# A nanobody against a Halobellus DUF7344 domain

The surface that this nanobody covered was mostly helical, with nonpolar side chains flanked by charged ones and by short stretches of loop. It belonged to a DUF7344 domain-containing protein from Halobellus.

Target sequence: MVYSRNGADSSAERREDSEQLADDQLYQALASRTRRRLLFFLLDEKESTVETVATVLAGWNADETGSMSTAADRDKILLELSHNHLPRLEEAGLLSYDRQGGDLRIERLDPLLAALVSKSVDSERMPES

Starting nanobody: QVQLAETGGGLVQPGGARTLSCAASESVSNFLAMGWYRQAPGKPRELVAEIFIDGNTNYGDSLKGRFTISRDNAANTVNLQMNNLAPEDTALYYCNAHRLKSRLVQEYWGQGTQVTVSS

Folding the sequences together gives this model.
């Protein structure tokens, strides 16, 4: 408990620390093409599942290479989502991830951030789900 | 507070090449994205190329292959190599950059540099 300042100082210091942490987490979350593609998909869908996202990303990769997606490709992506991408996106406050049910929901994004994410993948087609 | 300065514009013969550079008042590695837009008179501003913080790039329609964006951390610039220029490439070319502050994206623009491809 801090009593040595006016009431605004304590709240302002906590907000500044939270904002710095959140900014660092946002930079880390957005420094991945896979995570930007994931966000791009969810910006349109609002809600989805880990399994659906894995299928969409696998389809996107296959479309880029002119090949067919395999079960092994999807399983690898599913593992990467569970262990890396989704925890980082949730930590950054960009989505909610229910680990038991596998449900995903996009959070409300800053409009310029959403536009930037969309532009970063705009020349690429989303695989149809 | 961020300032972007474009250089490299000018008059170019059809089929020619030119490199535009954008210098930033901060490290170019601190931006979510940097890129180039262009605007010809009476036309909307359009994306030419962008490079994202992780090095991934995106290009405007039909420009990939002729135009290449790159980031030079040592020179602290983002560069646009333009090849096989045609009169339709005549435009004012703007540098653009995005960064985060307090969970919000801030957008910055340069003043632009003119590229004119003579007939």
């Amino acid at each position: 408990m801090v009593y040595s300042r006016n009431g605004a100082d304590s709240s302002a210091e906590r907000r500044e620390d939270s904002e710095q942490l959140a900014d660092d987490q946002l930079y880390q979350a957005l420094a991945s093409r896979t995570r930007r593609r994931l966000l791009f998909f969810l910006l349109d869908e609002k809600e989805s599942t880990v399994e659906t996202v894995a299928t969409v990303l696998a389809g996107w990769n296959a479309d880029e290479t002119g090949s067919m997606s395999t079960a092994a490709d999807r399983d690898k992506i599913l593992l990467e989502l569970s262990h890396n991408h989704l925890p980082r996106l949730e930590e950054a406050g960009l989505l909610s991830y229910d680990r038991q049910g596998g449900d995903l929901r996009i959070e409300r994004l800053d409009p310029l951030l959403a536009a930037l994410v969309s532009k970063s993948v705009d020349s690429e087609r989303m695989p149809e789900s | 507070q961020v300032q972007l300065a474009e250089t490299g514009g000018g008059l170019v013969q059809p089929g020619g090449a030119r490199t535009l550079s954008c210098a930033a008042s901060e490290s170019v590695s601190n931006f979510l994205a940097m890129g180039w837009y262009r605007q010809a008179p009476g036309k909307p501003r359009e994306l030419v190329a962008e490079i994202f913080i992780d090095g991934n790039t995106n290009y405007g329609d039909s420009l990939k292959g002729r135009f290449t964006i790159s980031r030079d951390n040592a020179a602290n610039t983002v560069n646009l190599q333009m090849n096989n220029l045609a009169p339709e490439d005549t435009a004012l070319y703007y540098c653009n950059a995005h960064r985060l502050k307090s969970r919000l994206v801030q957008e910055y623009w340069g003043q632009g540099t003119q590229v004119t491809v003579s007939s």

All structures and binding outcomes here were computed by a predictive model, not measured. Numbering runs sequentially along each chain, without an antibody scheme.

At the outset, the binder's CDR1 lay against target Y27, L30 and L116, CDR2 reached target A31, R33, R36 and S120, and CDR3 ran from target D23 to L113. Each mutant was made from, and compared with, the best design so far, called the reference. Every swap was in the binder.

## F52G and D54M

In CDR2, F52 rested against target R36, L116 and S120, while D54 touched A31, hydrogen-bonded to the R33 backbone and formed a salt bridge with R36. Predicted binding was far weaker. No reliable pose emerged, perhaps because the ring and the charge pair vanished together.

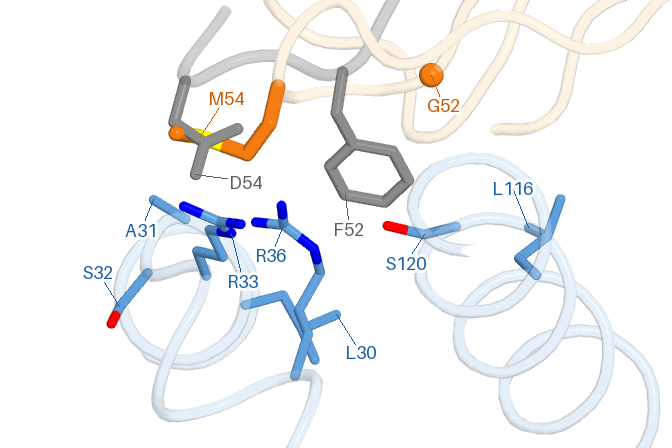
F52G and D54M near target R36, L116 and S120, with old side chains gray, new ones orange and target residues blue. Dashes in these pictures mark polar contacts in a single prediction; only those that persist from model to model count as bonds in the text.

## S102L and V105A

These CDR3 residues made backbone hydrogen bonds, S102 to target D23 and V105 to target D110, and V105 also touched L112 and L113. The mutant ranked better and became the reference. Both bonds survived, L102 reached target E19, and A105 kept valine's partners. Binder H98 and L100 gained target L112 and L113 respectively, suggesting a closer fit.

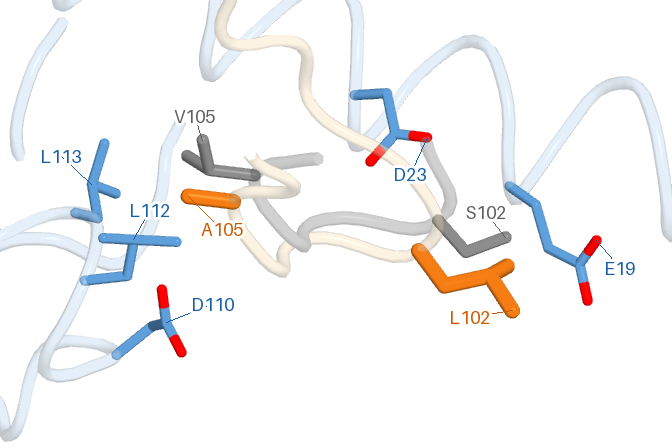
S102L and V105A with target E19, D23, D110, L112 and L113.

## F52S and D54F

F52 now lay against target L116 and S120, and D54 touched A31 and paired with R36. The predicted effect was strongly negative. The pose shifted, with F54 occupying target L30, R36, L116, V117 and S120 while S52 kept only L116. A relocated ring apparently could not replace the original arrangement.

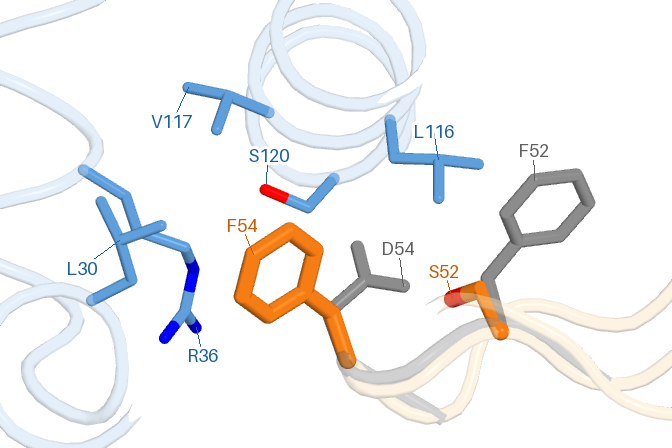
F52S and D54F by target R36, L116 and S120, with the old binder laid onto the new pose.

## F52D and L104N

F52 covered target L116 and S120, and L104 in CDR3 leaned on target D110. This mutant ranked far worse and could not be placed with confidence. Burying a carboxylate beside a leucine would plausibly be costly, though L104N may have contributed.

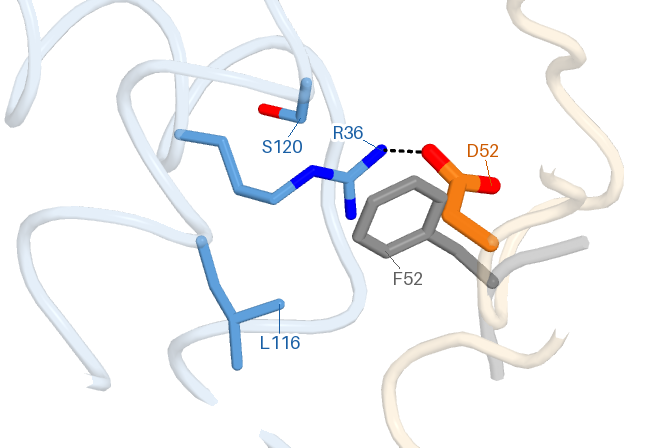
F52D with target R36, L116 and S120.

## L100T and L104I

L100 in CDR3 nestled among target L26, Y27 and L113, its backbone hydrogen-bonded to Y27, while L104 touched target D110. The swaps were predicted to weaken binding greatly, leaving the pose uncertain. Both new residues branch close to the backbone and may have lacked leucine's reach.

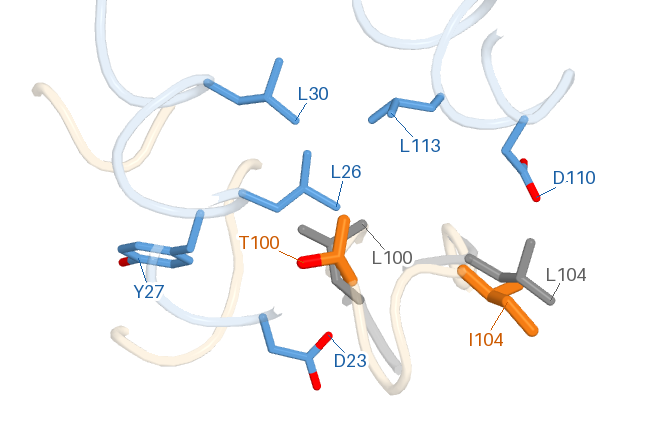
L100T and L104I with target L26, Y27, D110 and L113.

## L100M and L104H

The same leucines, facing target L26, Y27, L113 and D110, were swapped again. The mutant came out far behind in the prediction. M100 held Y27 but lost L26 and L113, and H104 only grazed D110, suggesting that shape mattered as well as hydrophobicity.

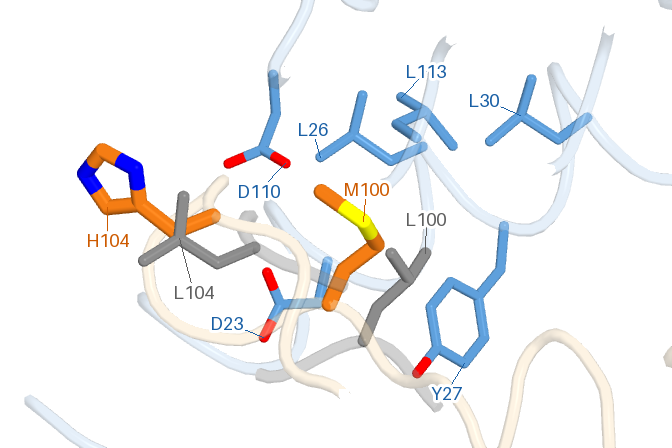
L100M and L104H beside target L26, Y27, D110 and L113.

## I53P and K101S

I53 in CDR2 touched target Y27 and A31, whereas K101 in CDR3 only brushed target D23. Predicted binding was much weaker. The new residues kept those contacts, but binder N30 and L100 lost their backbone bonds to Y27, while binder S29 gained one. Proline's rigidity may have disturbed the neighbouring loops.

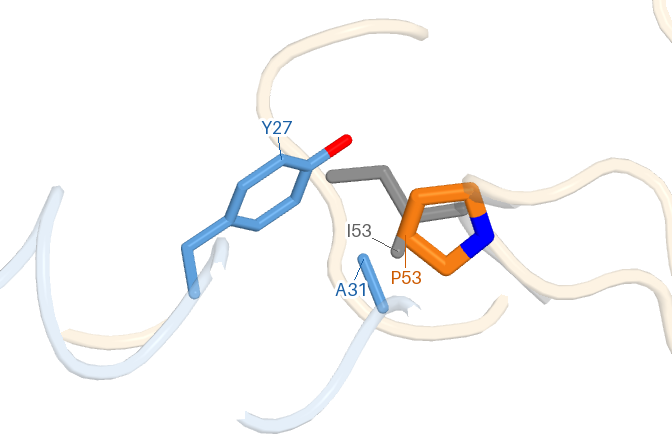
I53P with target Y27 and A31.

## F52S and R103A

F52 sat against target L116 and S120. R103 in CDR3 touched target L26, bonded through its backbone to D23, and hydrogen-bonded to the A92 backbone. The mutant ranked far worse, without a dependable pose. Shortening both side chains probably removed support at separate parts of the site.

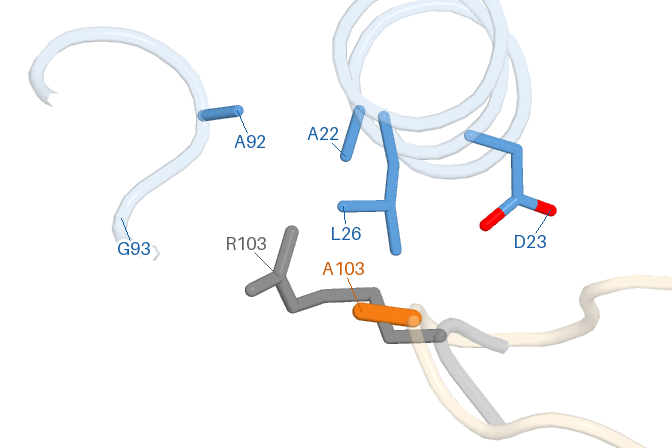
R103A with target D23, L26 and A92.

## N30S and F52W

N30 in CDR1 made a backbone hydrogen bond to target Y27, and F52 contacted target L116 and S120. These swaps were predicted to strengthen binding, and both entered the reference. W52 spanned target R36, L116, V117 and S120 and hydrogen-bonded to S120, as binder E50 now did too. S30 lost the Y27 bond, and binder Y37 its bond to target K119. The larger ring, with its NH donor, seemed the likelier source of the gain, although it was never tested alone.

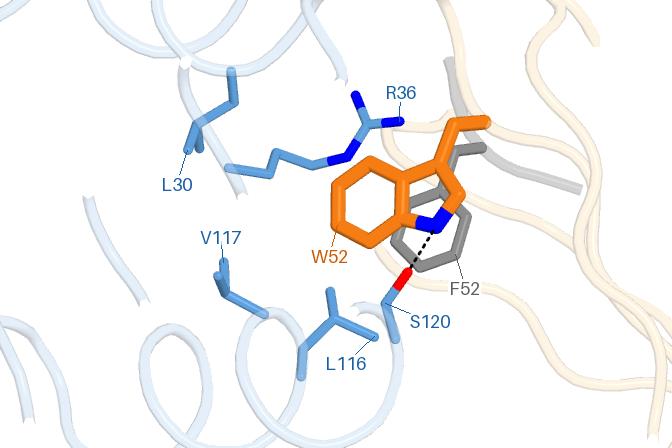
F52W with target R36, L116, V117 and S120.

## L32N and L100P

L32 in CDR1 lay on target Y27 and L30, and L100 contacted target L26, Y27 and L113. The predicted effect was sharply negative, and no pose was convincing. Asparagine put a polar group on a nonpolar patch, and proline lacks a backbone NH, so either could have spoiled the fit around Y27.

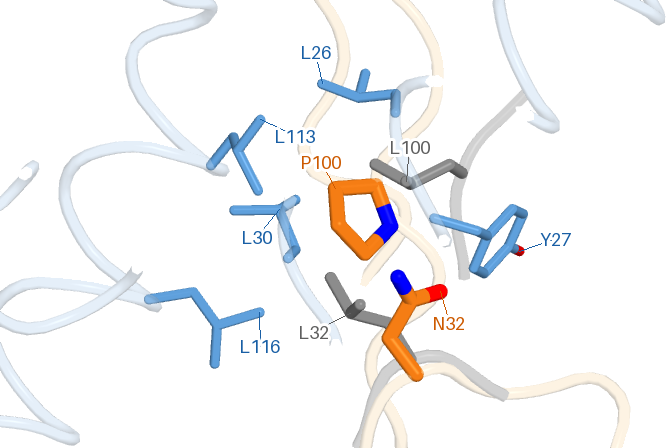
L32N and L100P near target L26, Y27, L30 and L113, with the mutant laid onto the earlier pose.

## K101S and Q106F

Both CDR3 residues were peripheral, K101 skimming target D23 and Q106 skimming target L112. The mutant came out ahead in the prediction and became the reference. The new side chains stayed just as peripheral, so contacts did not explain the gain. In hindsight, I53P looked the likelier liability when K101S was first tried.

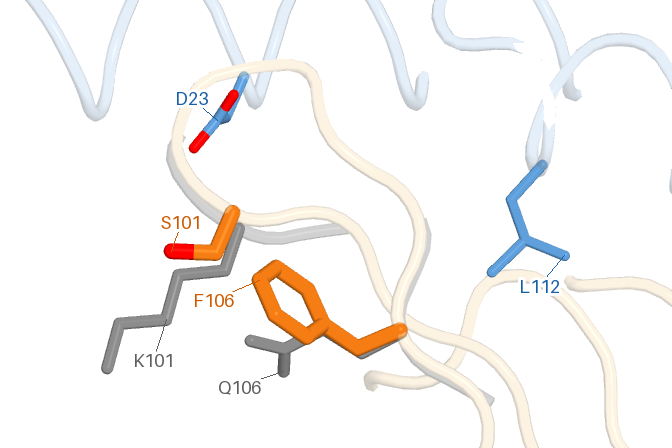
K101S and Q106F with target D23 and L112.

## D54S and L102R

D54 touched target A31 and formed the salt bridge with R36, while L102 touched target E19 and bonded through its backbone to D23. The mutant ranked worse. S54 hydrogen-bonded to the A31 backbone, R102 paired with E19, and CDR2 gained bonds to target R33 and R36. These additions apparently did not repay the loss of the R36 salt bridge and of W52's contact with target V117.

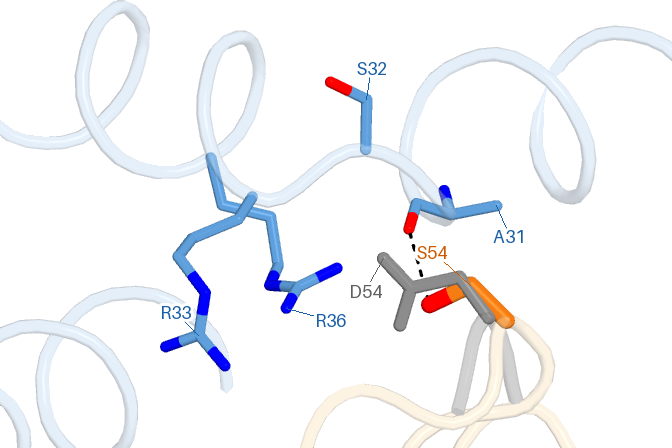
D54S with target A31, R33 and R36.

## D54K and L100A

D54 paired with target R36, and L100 filled the space between target L26, Y27 and L113. Predicted binding was far weaker. K54 touched only A31 and A100 only Y27. A positive charge near arginine and an underfilled hydrophobic patch were both plausible causes.

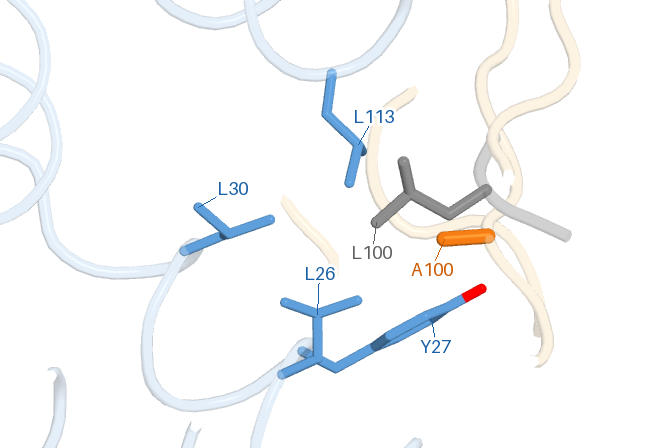
L100A with target L26, Y27 and L113.

## L100Y and L102A

L100 met target L26, Y27 and L113, and L102 met target E19 and D23. This pair fell far behind in the prediction. Y100 reached target L116 and hydrogen-bonded to D110, but the pose shifted, W52 left target L116 and V117, and A102 lost E19. Tyrosine may have been too bulky for the original fit.

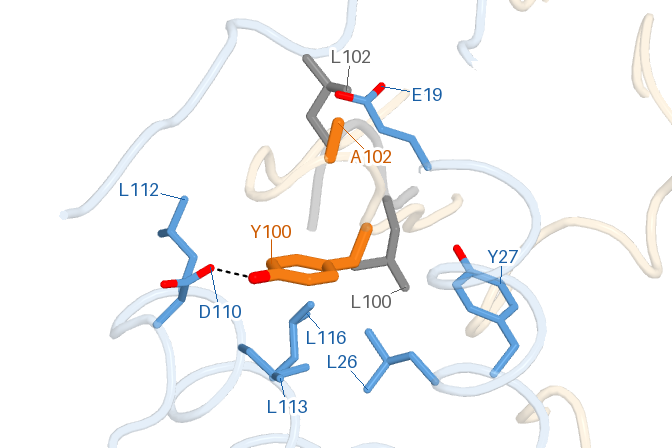
L100Y and L102A with target E19, L26, Y27, D110 and L113.

## L32I and H98N

L32 contacted target Y27 and L30, and H98 in CDR3 rested on target L116. The mutant ranked much worse. N98 retained L116, but I32 lost L30, and binder E50 and W52 lost their hydrogen bonds to target S120. Small changes in shape seemed to have spread to CDR2.

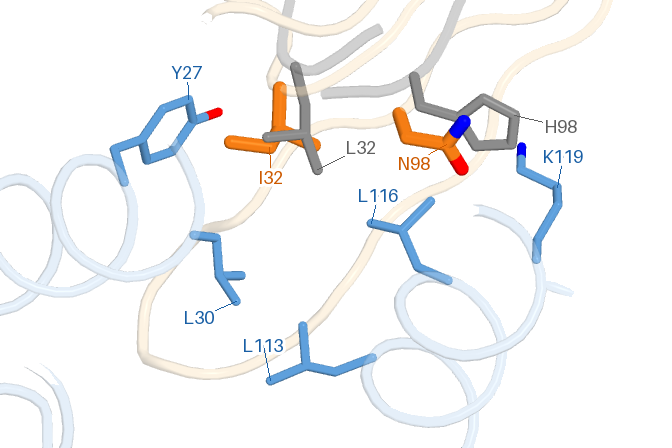
L32I and H98N with target Y27, L30 and L116.

## W52N and I53L

W52 covered target R36, L116, V117 and S120, and I53 lay against target Y27 and A31. The swaps were predicted to weaken binding severely, and the placement was unreliable. Losing the broad aromatic face was the likelier cause, though I53L was not tested separately.

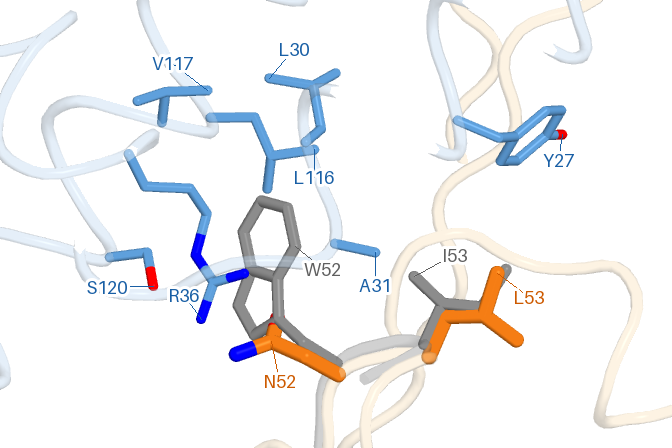
W52N and I53L near target Y27, A31, R36, L116 and S120, with the mutant laid onto the earlier pose.

## S30Y and R99M

S30 in CDR1 and R99 in CDR3 each made only glancing contact with target Y27. The predicted effect was heavily negative. Y30 gained a backbone bond to Y27 and M99 stayed marginal. Binder Y37 and E50 engaged target K119, but E50 and W52 lost their S120 bonds and W52 lost V117, which may have outweighed the gains.

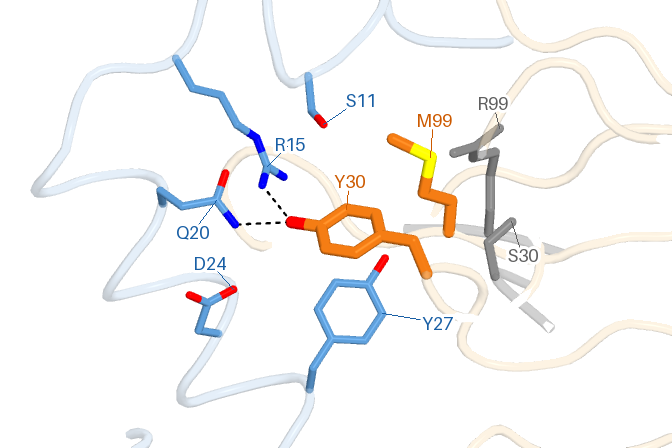
S30Y and R99M with target Q20, D24 and Y27.

## L32Y and R103I

L32 touched target Y27 and L30, while R103 linked target D23, L26 and A92. The mutant ranked far worse, with no trustworthy pose. Tyrosine may have crowded its patch, and isoleucine could not supply arginine's side-chain hydrogen bond.

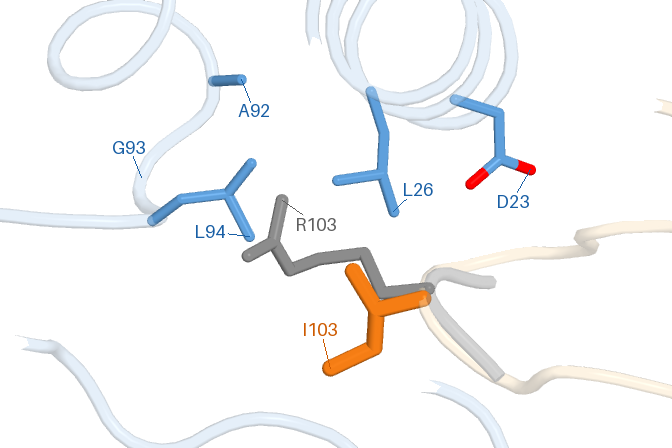
R103I near target D23, L26 and A92, with the mutant laid onto the earlier pose.

## What this target wants from a binder

The best design carried N30S, F52W, K101S, S102L, V105A and Q106F. It ranked far better than the start, with a confidently predicted interface.

Final sequence: QVQLAETGGGLVQPGGARTLSCAASESVSSFLAMGWYRQAPGKPRELVAEIWIDGNTNYGDSLKGRFTISRDNAANTVNLQMNNLAPEDTALYYCNAHRLSLRLAFEYWGQGTQVTVSS

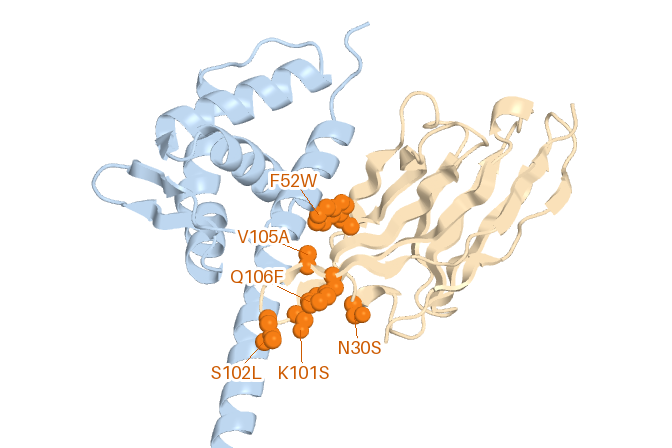
The final complex, with the target pale blue, the binder pale orange and side chains that differ from the start as orange spheres.

Because swaps came in pairs, individual preferences remained inferences. In CDR2, the predictions favored a large aromatic at 52, best tryptophan, over target L116, V117 and S120, with E50 also bonding to S120. Beside it, they favored I53 against target Y27 and A31, and an acidic D54 facing target R36.

Leucines at binder 32 and 100 suited the nonpolar patch formed by target L26, Y27, L30 and L113, with H98 on target L116. Further along CDR3, the predictions favored L102 by target E19, a long R103 reaching the target A92 backbone, L104 by target D110 and a small A105, with backbone bonds to target D23 and D110.

They argued against small or polar residues at 52, removing the acid at 54, proline at 53, reshaping the leucines at 32, 100 or 104, and shortening R103. New contacts elsewhere did not compensate when the hold around target R36, V117 and S120 loosened.